A tryptophan, set in a helix among largely nonpolar neighbors, is the most distinctive residue of this site on the ESAT-6-like protein. A 64-residue minibinder faces it with its second and third helices. All structures and outcomes here are computed rather than measured, so every effect on binding is a prediction.

Target sequence: MSFEVDAERVQSAATATAGTSRNLVSESDTMLRNLLALQECWRGSAAQNFQAVINQWESAQKQLMESLNSIHGALNTAARQYSEVEAANSRLFAP

Starting binder: SGVKQLALDLVEEAREKVGGKRGEILNSARRIVESLPDDDRMSPVQRKIAEIIIAIARLILASA

A model of the two together, with the target as the first chain:
């Protein structure tokens, strides 16, 4: 099977994924700020329910950021390693 | 229907009934859910996010 992936395509995918991920993280942070601003308007069991939701949101946002950063780092590393292999191969078979 | 569609349905129902700061929350929630993959490709974290948005929409509806 021919090898169809190159370092530029992998790097472009990593860059696009990072951009999409930052937008999602930014929107989730906006959600957190809005929830906190609304929290003071709730009383009794509704306030307890909102506090639980805020805690769950903070935890999920942190986990999301960690997951996306790990994926972004892995993709950038693969792109760099692939480019190094192609450069070595090009030197081996150059006229 | 999966968790992504349930979240979208509840957010839209709540958006029809509230405005102001609650409406801003629901607009942000819609954008987040629309960016999520379909249920068969959701990661555990993404599914948790959709479930939290469902809870938010239900709390807002209960208070409307």
């Amino acid at each position: 099977m021919s090898f169809e992936v190159d370092a530029e395509r992998v790097q472009s995918a990593a860059t696009a994924t990072a951009g999409t991920s930052r937008n999602l993280v930014s929107e989730s942070d906006t959600m957190l700020r809005n929830l906190l601003a609304l929290q003071e308007c709730w009383r009794g069991s509704a306030a307890q329910n909102f506090q639980a939701v805020i805690n769950q949101w903070e935890s999920a946002q942190k986990q999301l950021m960690e997951s996306l950063n790990s994926i972004h780092g892995a993709l950038n590393t693969a792109a760099r390693q692939y480019s190094e292999v192609e450069a070595a191969n090009s030197r081996l078979f150059a006229p | 229907s999966g968790v992504k569609q349930l979240a979208l349905d509840l957010v839209e129902e709540a958006r029809e009934k509230v405005g102001g700061k609650r409406g801003e929350i629901l607009n942000s929630a819609r954008r987040i859910v629309e960016s999520l993959p379909d249920d068969d490709r959701m990661s555990p974290v993404q599914r948790k996010i959709a479930e939290i948005i469902i809870a938010i929409a239900r709390l807002i509806l209960a208070s409307a």

The tryptophan is target Trp57. The site also includes Glu27, Met31, Leu35, Leu38, Phe50, Val53 and Leu64 in helices, and Trp42 in a loop. Each candidate makes substitutions in the reference, the best binder so far, which is initially the starting design.

## Candidate 1

In p.Lys21Ile + p.Ile56Val + p.Leu59Gln, the original lysine touches target Asn34, the isoleucine Leu35 and Val53, and the leucine Asn49 and Phe50. The combination likely leaves complex formation unaffected and is not kept. Binder Ile21 adds target Ala37 and Leu38, Val56 trades Val53 for Met31, and Gln59 trades Asn49 for Trp42. Gains and losses may cancel.

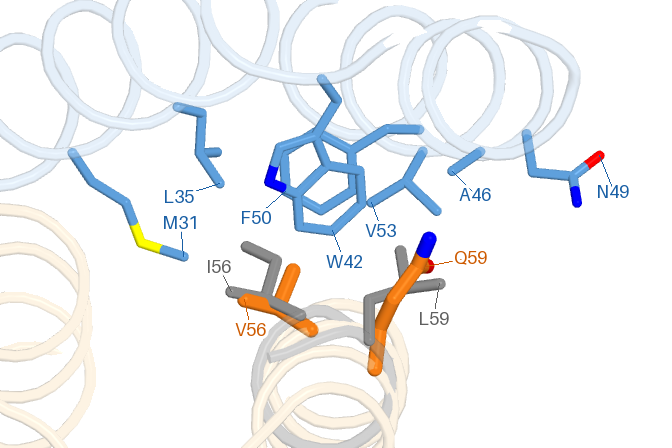
Substitutions p.Ile56Val + p.Leu59Gln, old side chains gray and new ones orange, with target residues including Leu35, Trp42 and Phe50 in blue. Dashes in these pictures mark polar contacts in a single prediction; the text counts only contacts that most of the models share.

## Candidate 2

The substitution p.Ile56Gln replaces the helix 3 isoleucine resting on target Leu35 and Val53. It is expected to weaken the complex and is dropped. No reliable bound arrangement emerges, perhaps because an amide finds no hydrogen-bond partner among these nonpolar side chains.

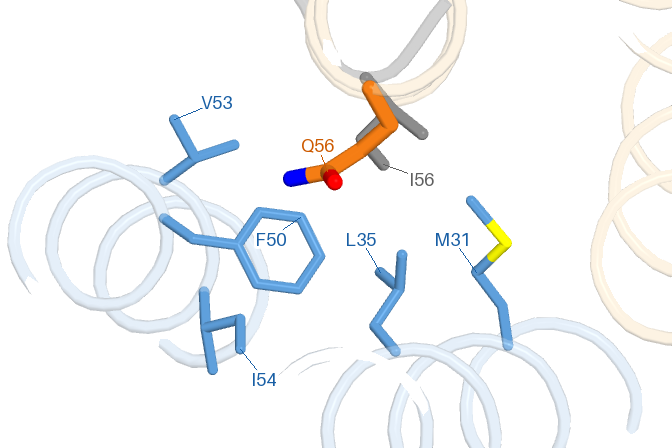
Substitution p.Ile56Gln beside target Leu35, Phe50 and Val53.

## Candidate 3

With p.Ile56Trp, the same contact with target Leu35 and Val53 receives a large aromatic ring. Predicted binding decreases, and the reference stands. The binder's placement is uncertain, but the rigid indole may be too bulky here.

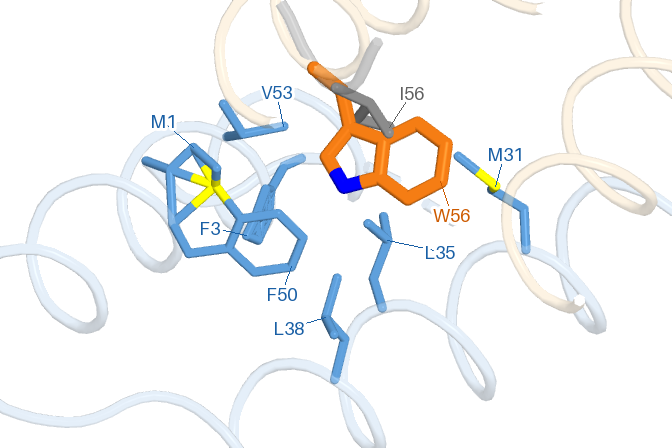
Substitution p.Ile56Trp with target Met31, Leu35 and Val53.

## Candidate 4

Binder Ile32, in helix 2, lies against target Leu24, Glu27, Met31 and Trp57. The substitution p.Ile32Lys likely disfavors complex formation and is set aside. Its geometry is unresolved, though burying a charge could cost more than the nearby glutamate repays.

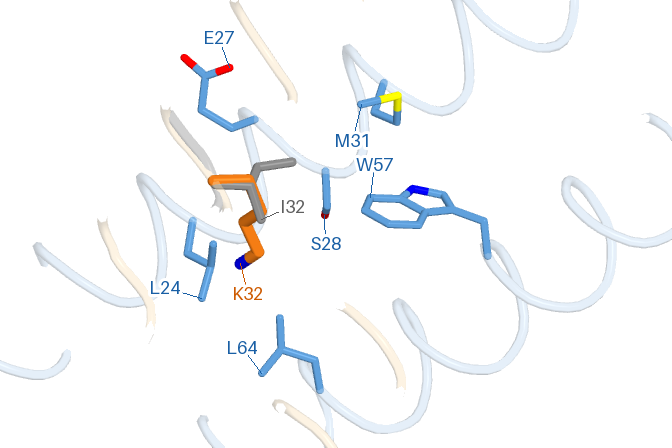
Substitution p.Ile32Lys, overlaid on the earlier design's pose, near target Glu27, Met31 and Trp57.

## Candidate 5

The set p.Ile52Val + p.Ile53Tyr + p.Ile56Met alters three helix 3 isoleucines that together cover target Leu35, Val53, Gln56 and Trp57. A weaker complex is expected, so none is retained. Tyrosine may crowd the tryptophan, but there is no dependable structure, and the three effects cannot be separated.

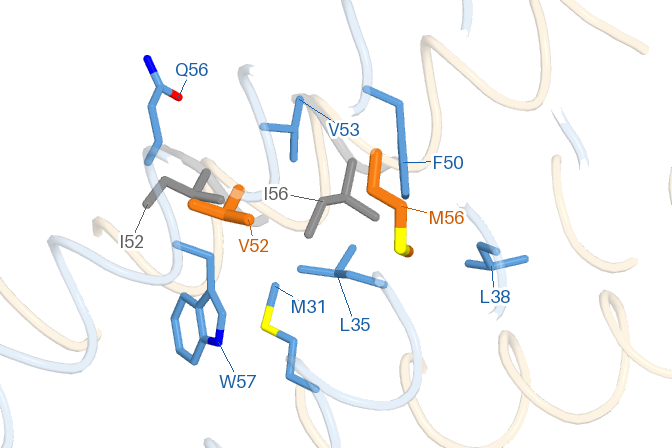
Substitutions p.Ile52Val + p.Ile56Met with target Val53, Gln56 and Trp57.

## Candidate 6

In p.Ile32Leu, an isomer replaces the side chain touching target Leu24, Glu27, Met31 and Trp57. Modeled binding decreases, and isoleucine stays. No trustworthy pose results. Since size and hydrophobicity hardly change, the altered branching may be responsible.

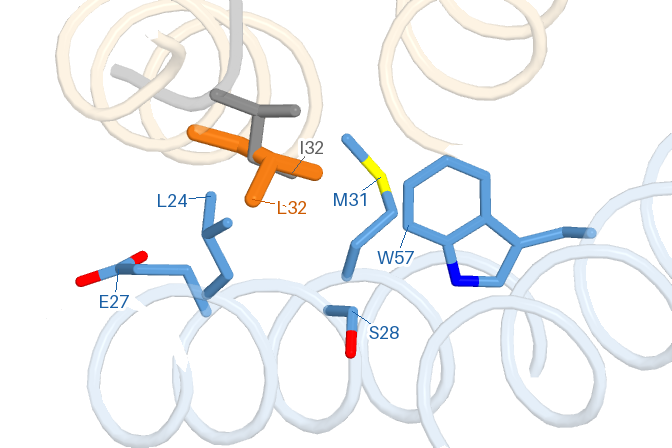
Substitution p.Ile32Leu among target Leu24, Met31 and Trp57.

## Candidate 7

Before p.Glu24Tyr + p.Arg31Lys + p.Ile49Thr, the glutamate grazes target Asn34, the arginine forms a salt bridge with Glu27, and the isoleucine meets Trp57 and Leu64. The trio likely disfavors complex formation and is discarded. Its contacts cannot be assigned with confidence. Placing a small, polar threonine against nonpolar partners is one possible cause.

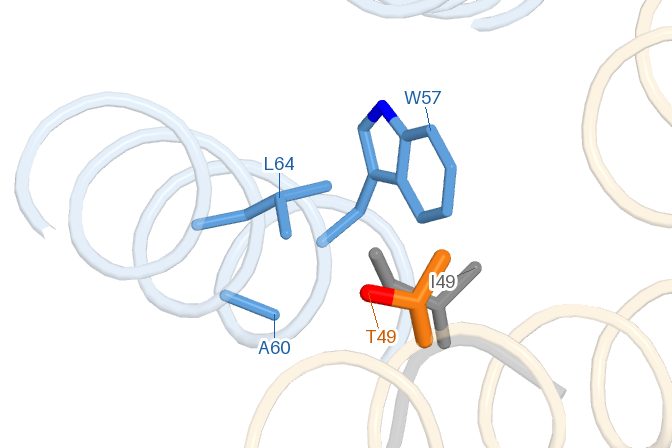
Substitution p.Ile49Thr with target Trp57, Ala60 and Leu64.

## Candidate 8

The substitution p.Arg22Lys exchanges a helix 2 arginine that leans on target Leu38. The complex is expected to be about as strong, and arginine remains. Lysine touches target Leu38 and Trp42, while binder Ser28 loses its hydrogen bond to the target Glu27 backbone. Either side chain's hydrocarbon stem probably suits the leucine.

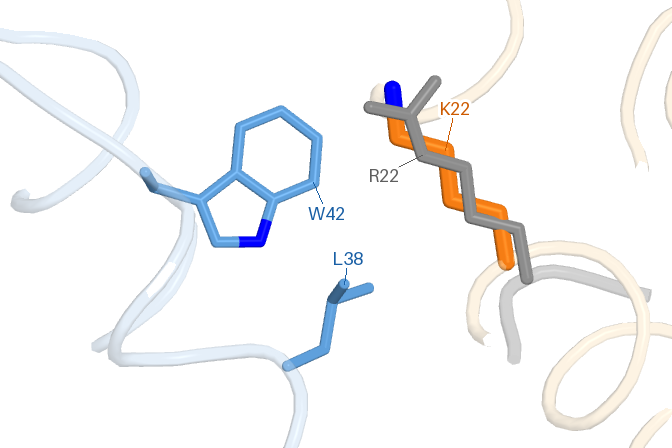
Substitution p.Arg22Lys beside target Leu38 and Trp42.

## Candidate 9

With p.Ile49Met, an unbranched side chain replaces the helix 3 isoleucine on target Trp57 and Leu64. Predicted binding increases, making this the reference. Methionine keeps both partners, while binder Ser28 loses its bond to the target Glu27 backbone and binder Lys48 leaves target Ala60. The contacts do not explain the gain, although a longer, flexible chain may fit more closely.

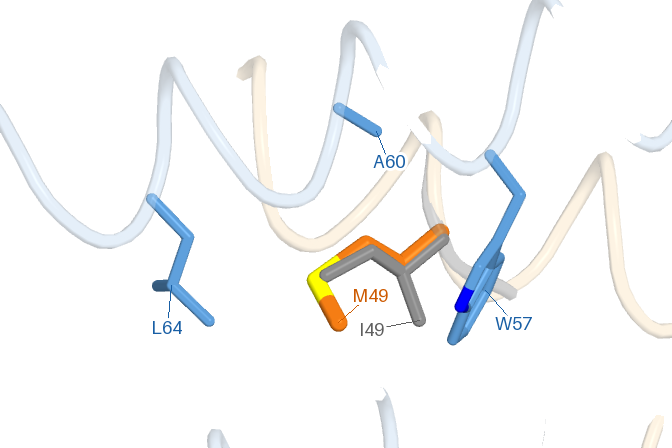
Substitution p.Ile49Met with target Trp57, Ala60 and Leu64.

## Candidate 10

The substitution p.Met49Val shortens the side chain spanning target Trp57 and Leu64. It likely disfavors complex formation strongly, so methionine stays. Valine holds only the tryptophan, suggesting that reach matters here.

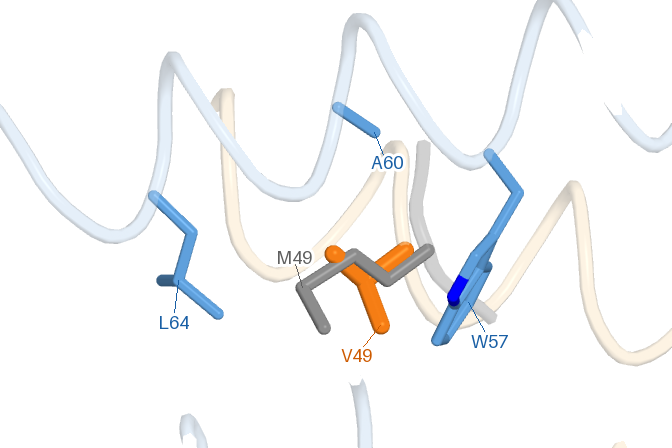
Substitution p.Met49Val near target Trp57 and Leu64.

## Candidate 11

In p.Ile25Val, a helix 2 residue currently touching target Asn34, Leu35 and Leu38 loses one carbon. This is expected to strengthen the complex and is carried forward. Valine adds target Met31, binder Glu24 gains a backbone hydrogen bond with target Asn34, and binder Ile60 reaches target Trp42. The helices may settle differently against the site.

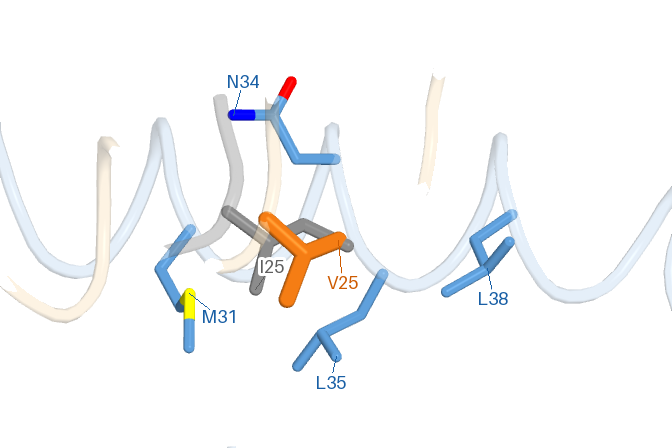
Substitution p.Ile25Val among target Met31, Asn34, Leu35 and Leu38.

## Candidate 12

Before p.Val25Leu + p.Ile56Met + p.Ser63Asn, the valine contacts target Met31, Asn34, Leu35 and Leu38, the isoleucine Leu35 and Val53, and the serine Trp42. Computed binding increases, and all three substitutions enter the reference. Binder Leu25 additionally reaches target Phe50, Met56 keeps only Val53, and Asn63 stays on Trp42. Binder Ala29 and Ile53 also gain target Met31. Broader nonpolar packing may explain the result, but no substitution earns the credit alone.

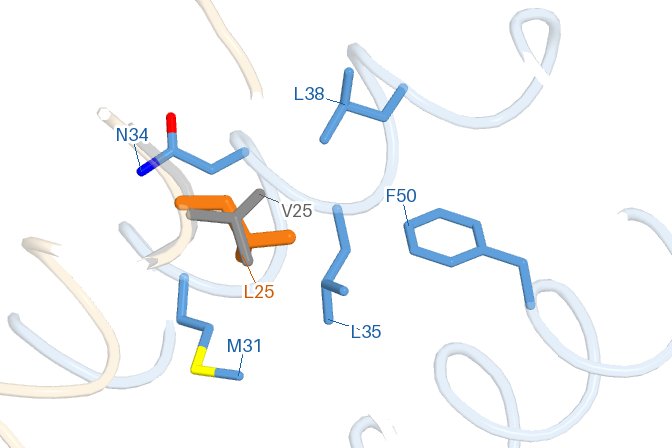
Substitution p.Val25Leu with target Met31, Leu38 and Phe50.

## Candidate 13

The set p.Ile32Met + p.Val45Ala + p.Ile60Val changes residues touching, respectively, target Glu27, Met31 and Trp57; Ala60, Gln63 and Leu64; and Trp42. It likely leaves complex formation unaffected and is not adopted. Methionine exchanges target Met31 for target Ser28, alanine loses target Ala60, and valine only brushes Trp42. New contacts from binder Met49 to target Ala60 and Gln61 may compensate.

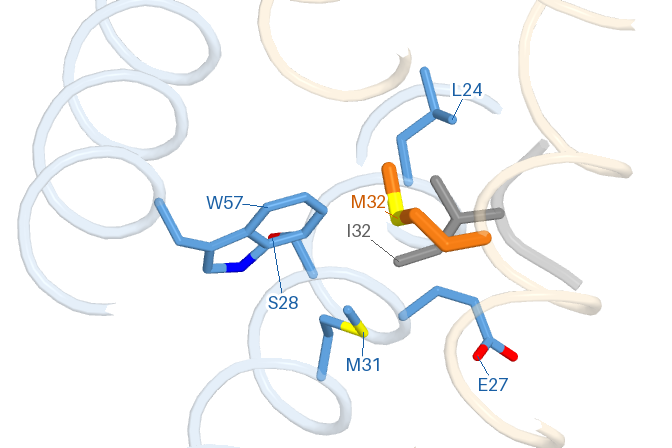
Substitution p.Ile32Met beside target Glu27, Ser28 and Trp57.

## Candidate 14

In p.Ser28Tyr + p.Ile32Trp + p.Asn63Trp, the original serine hydrogen-bonds to the target Met31 backbone, the isoleucine meets Glu27, Met31 and Trp57, and the asparagine meets Trp42. A much weaker complex is expected, and the reference holds. All three rings find contacts, but binder Trp32 lacks target Met31, and binder Arg31 loses its salt bridge to target Glu27. The combined bulk may distort the interface.

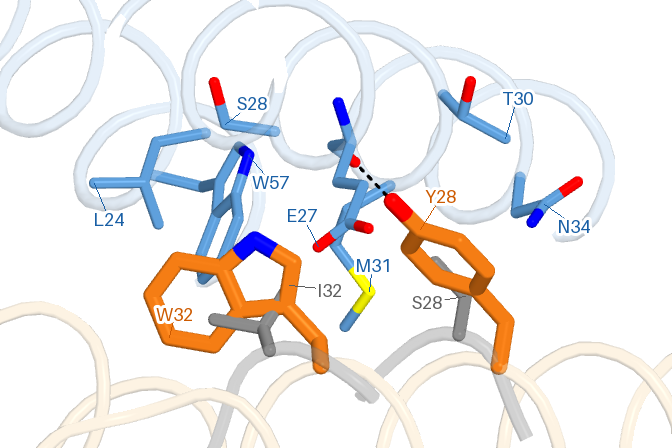
Substitutions p.Ser28Tyr + p.Ile32Trp with target Glu27, Met31 and Trp57.

## Candidate 15

The substitution p.Ile32Gln puts an amide where isoleucine touches target Glu27, Met31 and Trp57. Predicted binding falls sharply, and the candidate is dropped. No reliable pose emerges; a long polar chain may be costly to bury here.

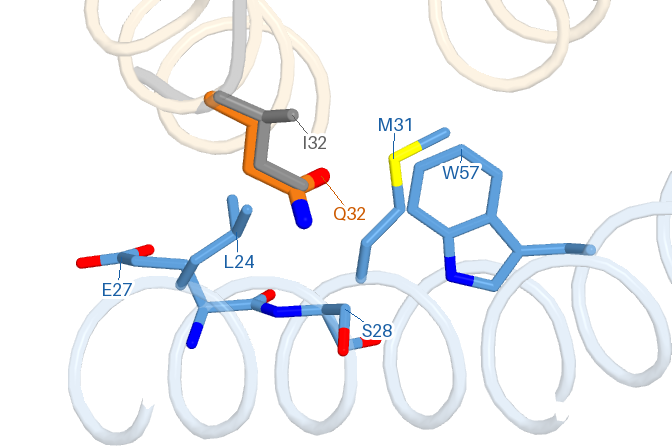
Substitution p.Ile32Gln, overlaid on the earlier design's pose, near target Met31 and Trp57.

## Candidate 16

With p.Ser28Gly, the binder gives up a serine that touches target Met31 and hydrogen-bonds to its backbone. This likely leaves complex formation unaffected, and serine stays. Glycine makes no lasting contact and binder Leu25 loses target Phe50, but binder Met56 gains target Met31 and Leu35. The hydrogen bond appears dispensable.

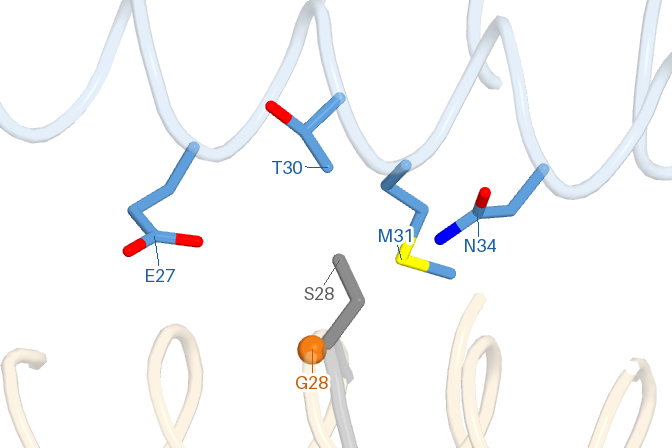
Substitution p.Ser28Gly beside target Glu27, Met31 and Asn34.

## Candidate 17

In p.Ile32Ser, a small polar residue replaces the isoleucine on target Glu27, Met31 and Trp57. The complex is expected to be about as strong, so the reference stands. Serine keeps only the tryptophan, while binder Ser35 and Leu36 gain target Leu24, and binder Ser28 shifts its hydrogen bond to target Asn34. A short side chain may let its neighbors compensate.

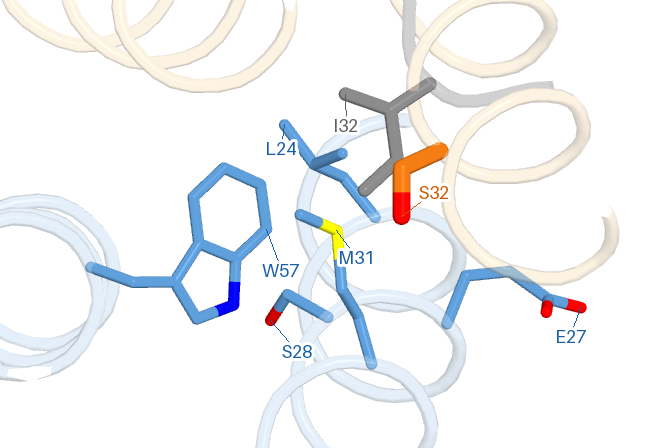
Substitution p.Ile32Ser with target Leu24, Met31 and Trp57.

## Candidate 18

The substitution p.Ile52Val trims a helix 3 residue lying on target Gln56 and Trp57. Predicted binding is essentially unchanged, and isoleucine remains. Valine keeps both contacts, so the extra carbon probably contributes little.

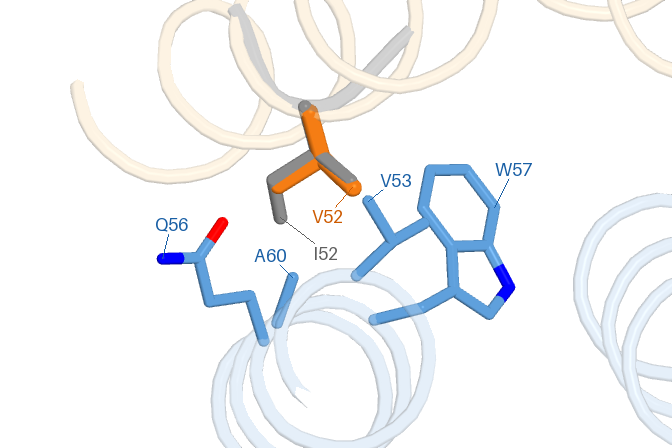
Substitution p.Ile52Val beside target Gln56 and Trp57.

## Candidate 19

Here p.Ile32Lys is made in the current reference, where isoleucine contacts target Glu27, Met31 and Trp57. It likely disfavors complex formation strongly and is rejected. The pose is again uncertain, and a buried charge remains a plausible cause.

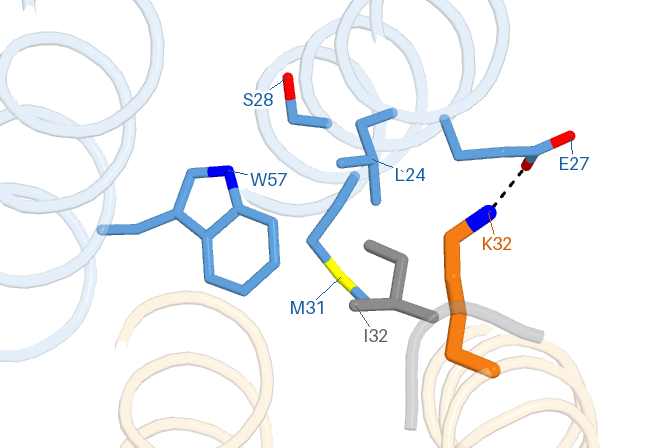
Substitution p.Ile32Lys among target Glu27, Met31 and Trp57.

## What the target wants

The best design is candidate 12, predicted to bind far better than the start, from which it differs by p.Ile25Leu + p.Ile49Met + p.Ile56Met + p.Ser63Asn.

Final binder: SGVKQLALDLVEEAREKVGGKRGELLNSARRIVESLPDDDRMSPVQRKMAEIIIAMARLILANA

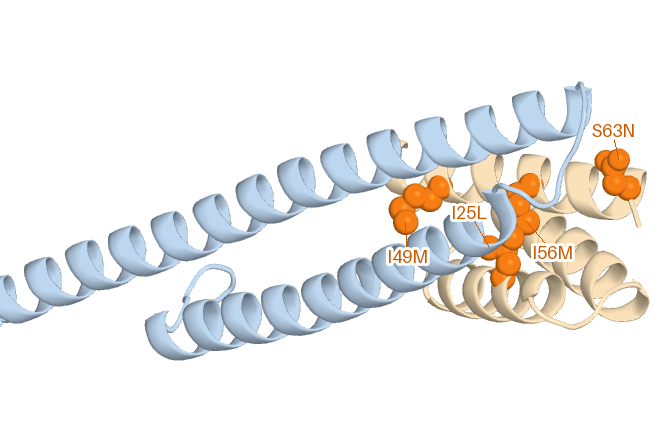
The final complex, with the target pale blue, the binder pale orange and side chains that differ from the start as orange spheres.

The predictions favor a face of medium-sized nonpolar side chains. On binder helix 2, Leu25 covers target Met31, Leu35, Leu38 and Phe50, although valine there also outperforms isoleucine. Binder Ile32 spans target Met31 and Trp57, beside the salt bridge from binder Arg31 to target Glu27. On helix 3, position 49 favors methionine over isoleucine, and far over valine, against target Trp57 and Leu64. Binder Ile52 and Ile53 also meet that tryptophan, position 56 accepts isoleucine or methionine against target Val53, and binder Leu59, Ile60 and Asn63 gather at target Trp42.

The predictions tolerate lysine at binder position 22, glycine at 28 and valine at 52. Position 32 is selective in a way that hydrophobicity alone cannot explain: serine is tolerated, as is methionine within a combination, yet leucine, glutamine and lysine are best avoided. The models also argue against glutamine or tryptophan at position 56, and against adding large aromatic rings at positions 28, 32 and 63 together.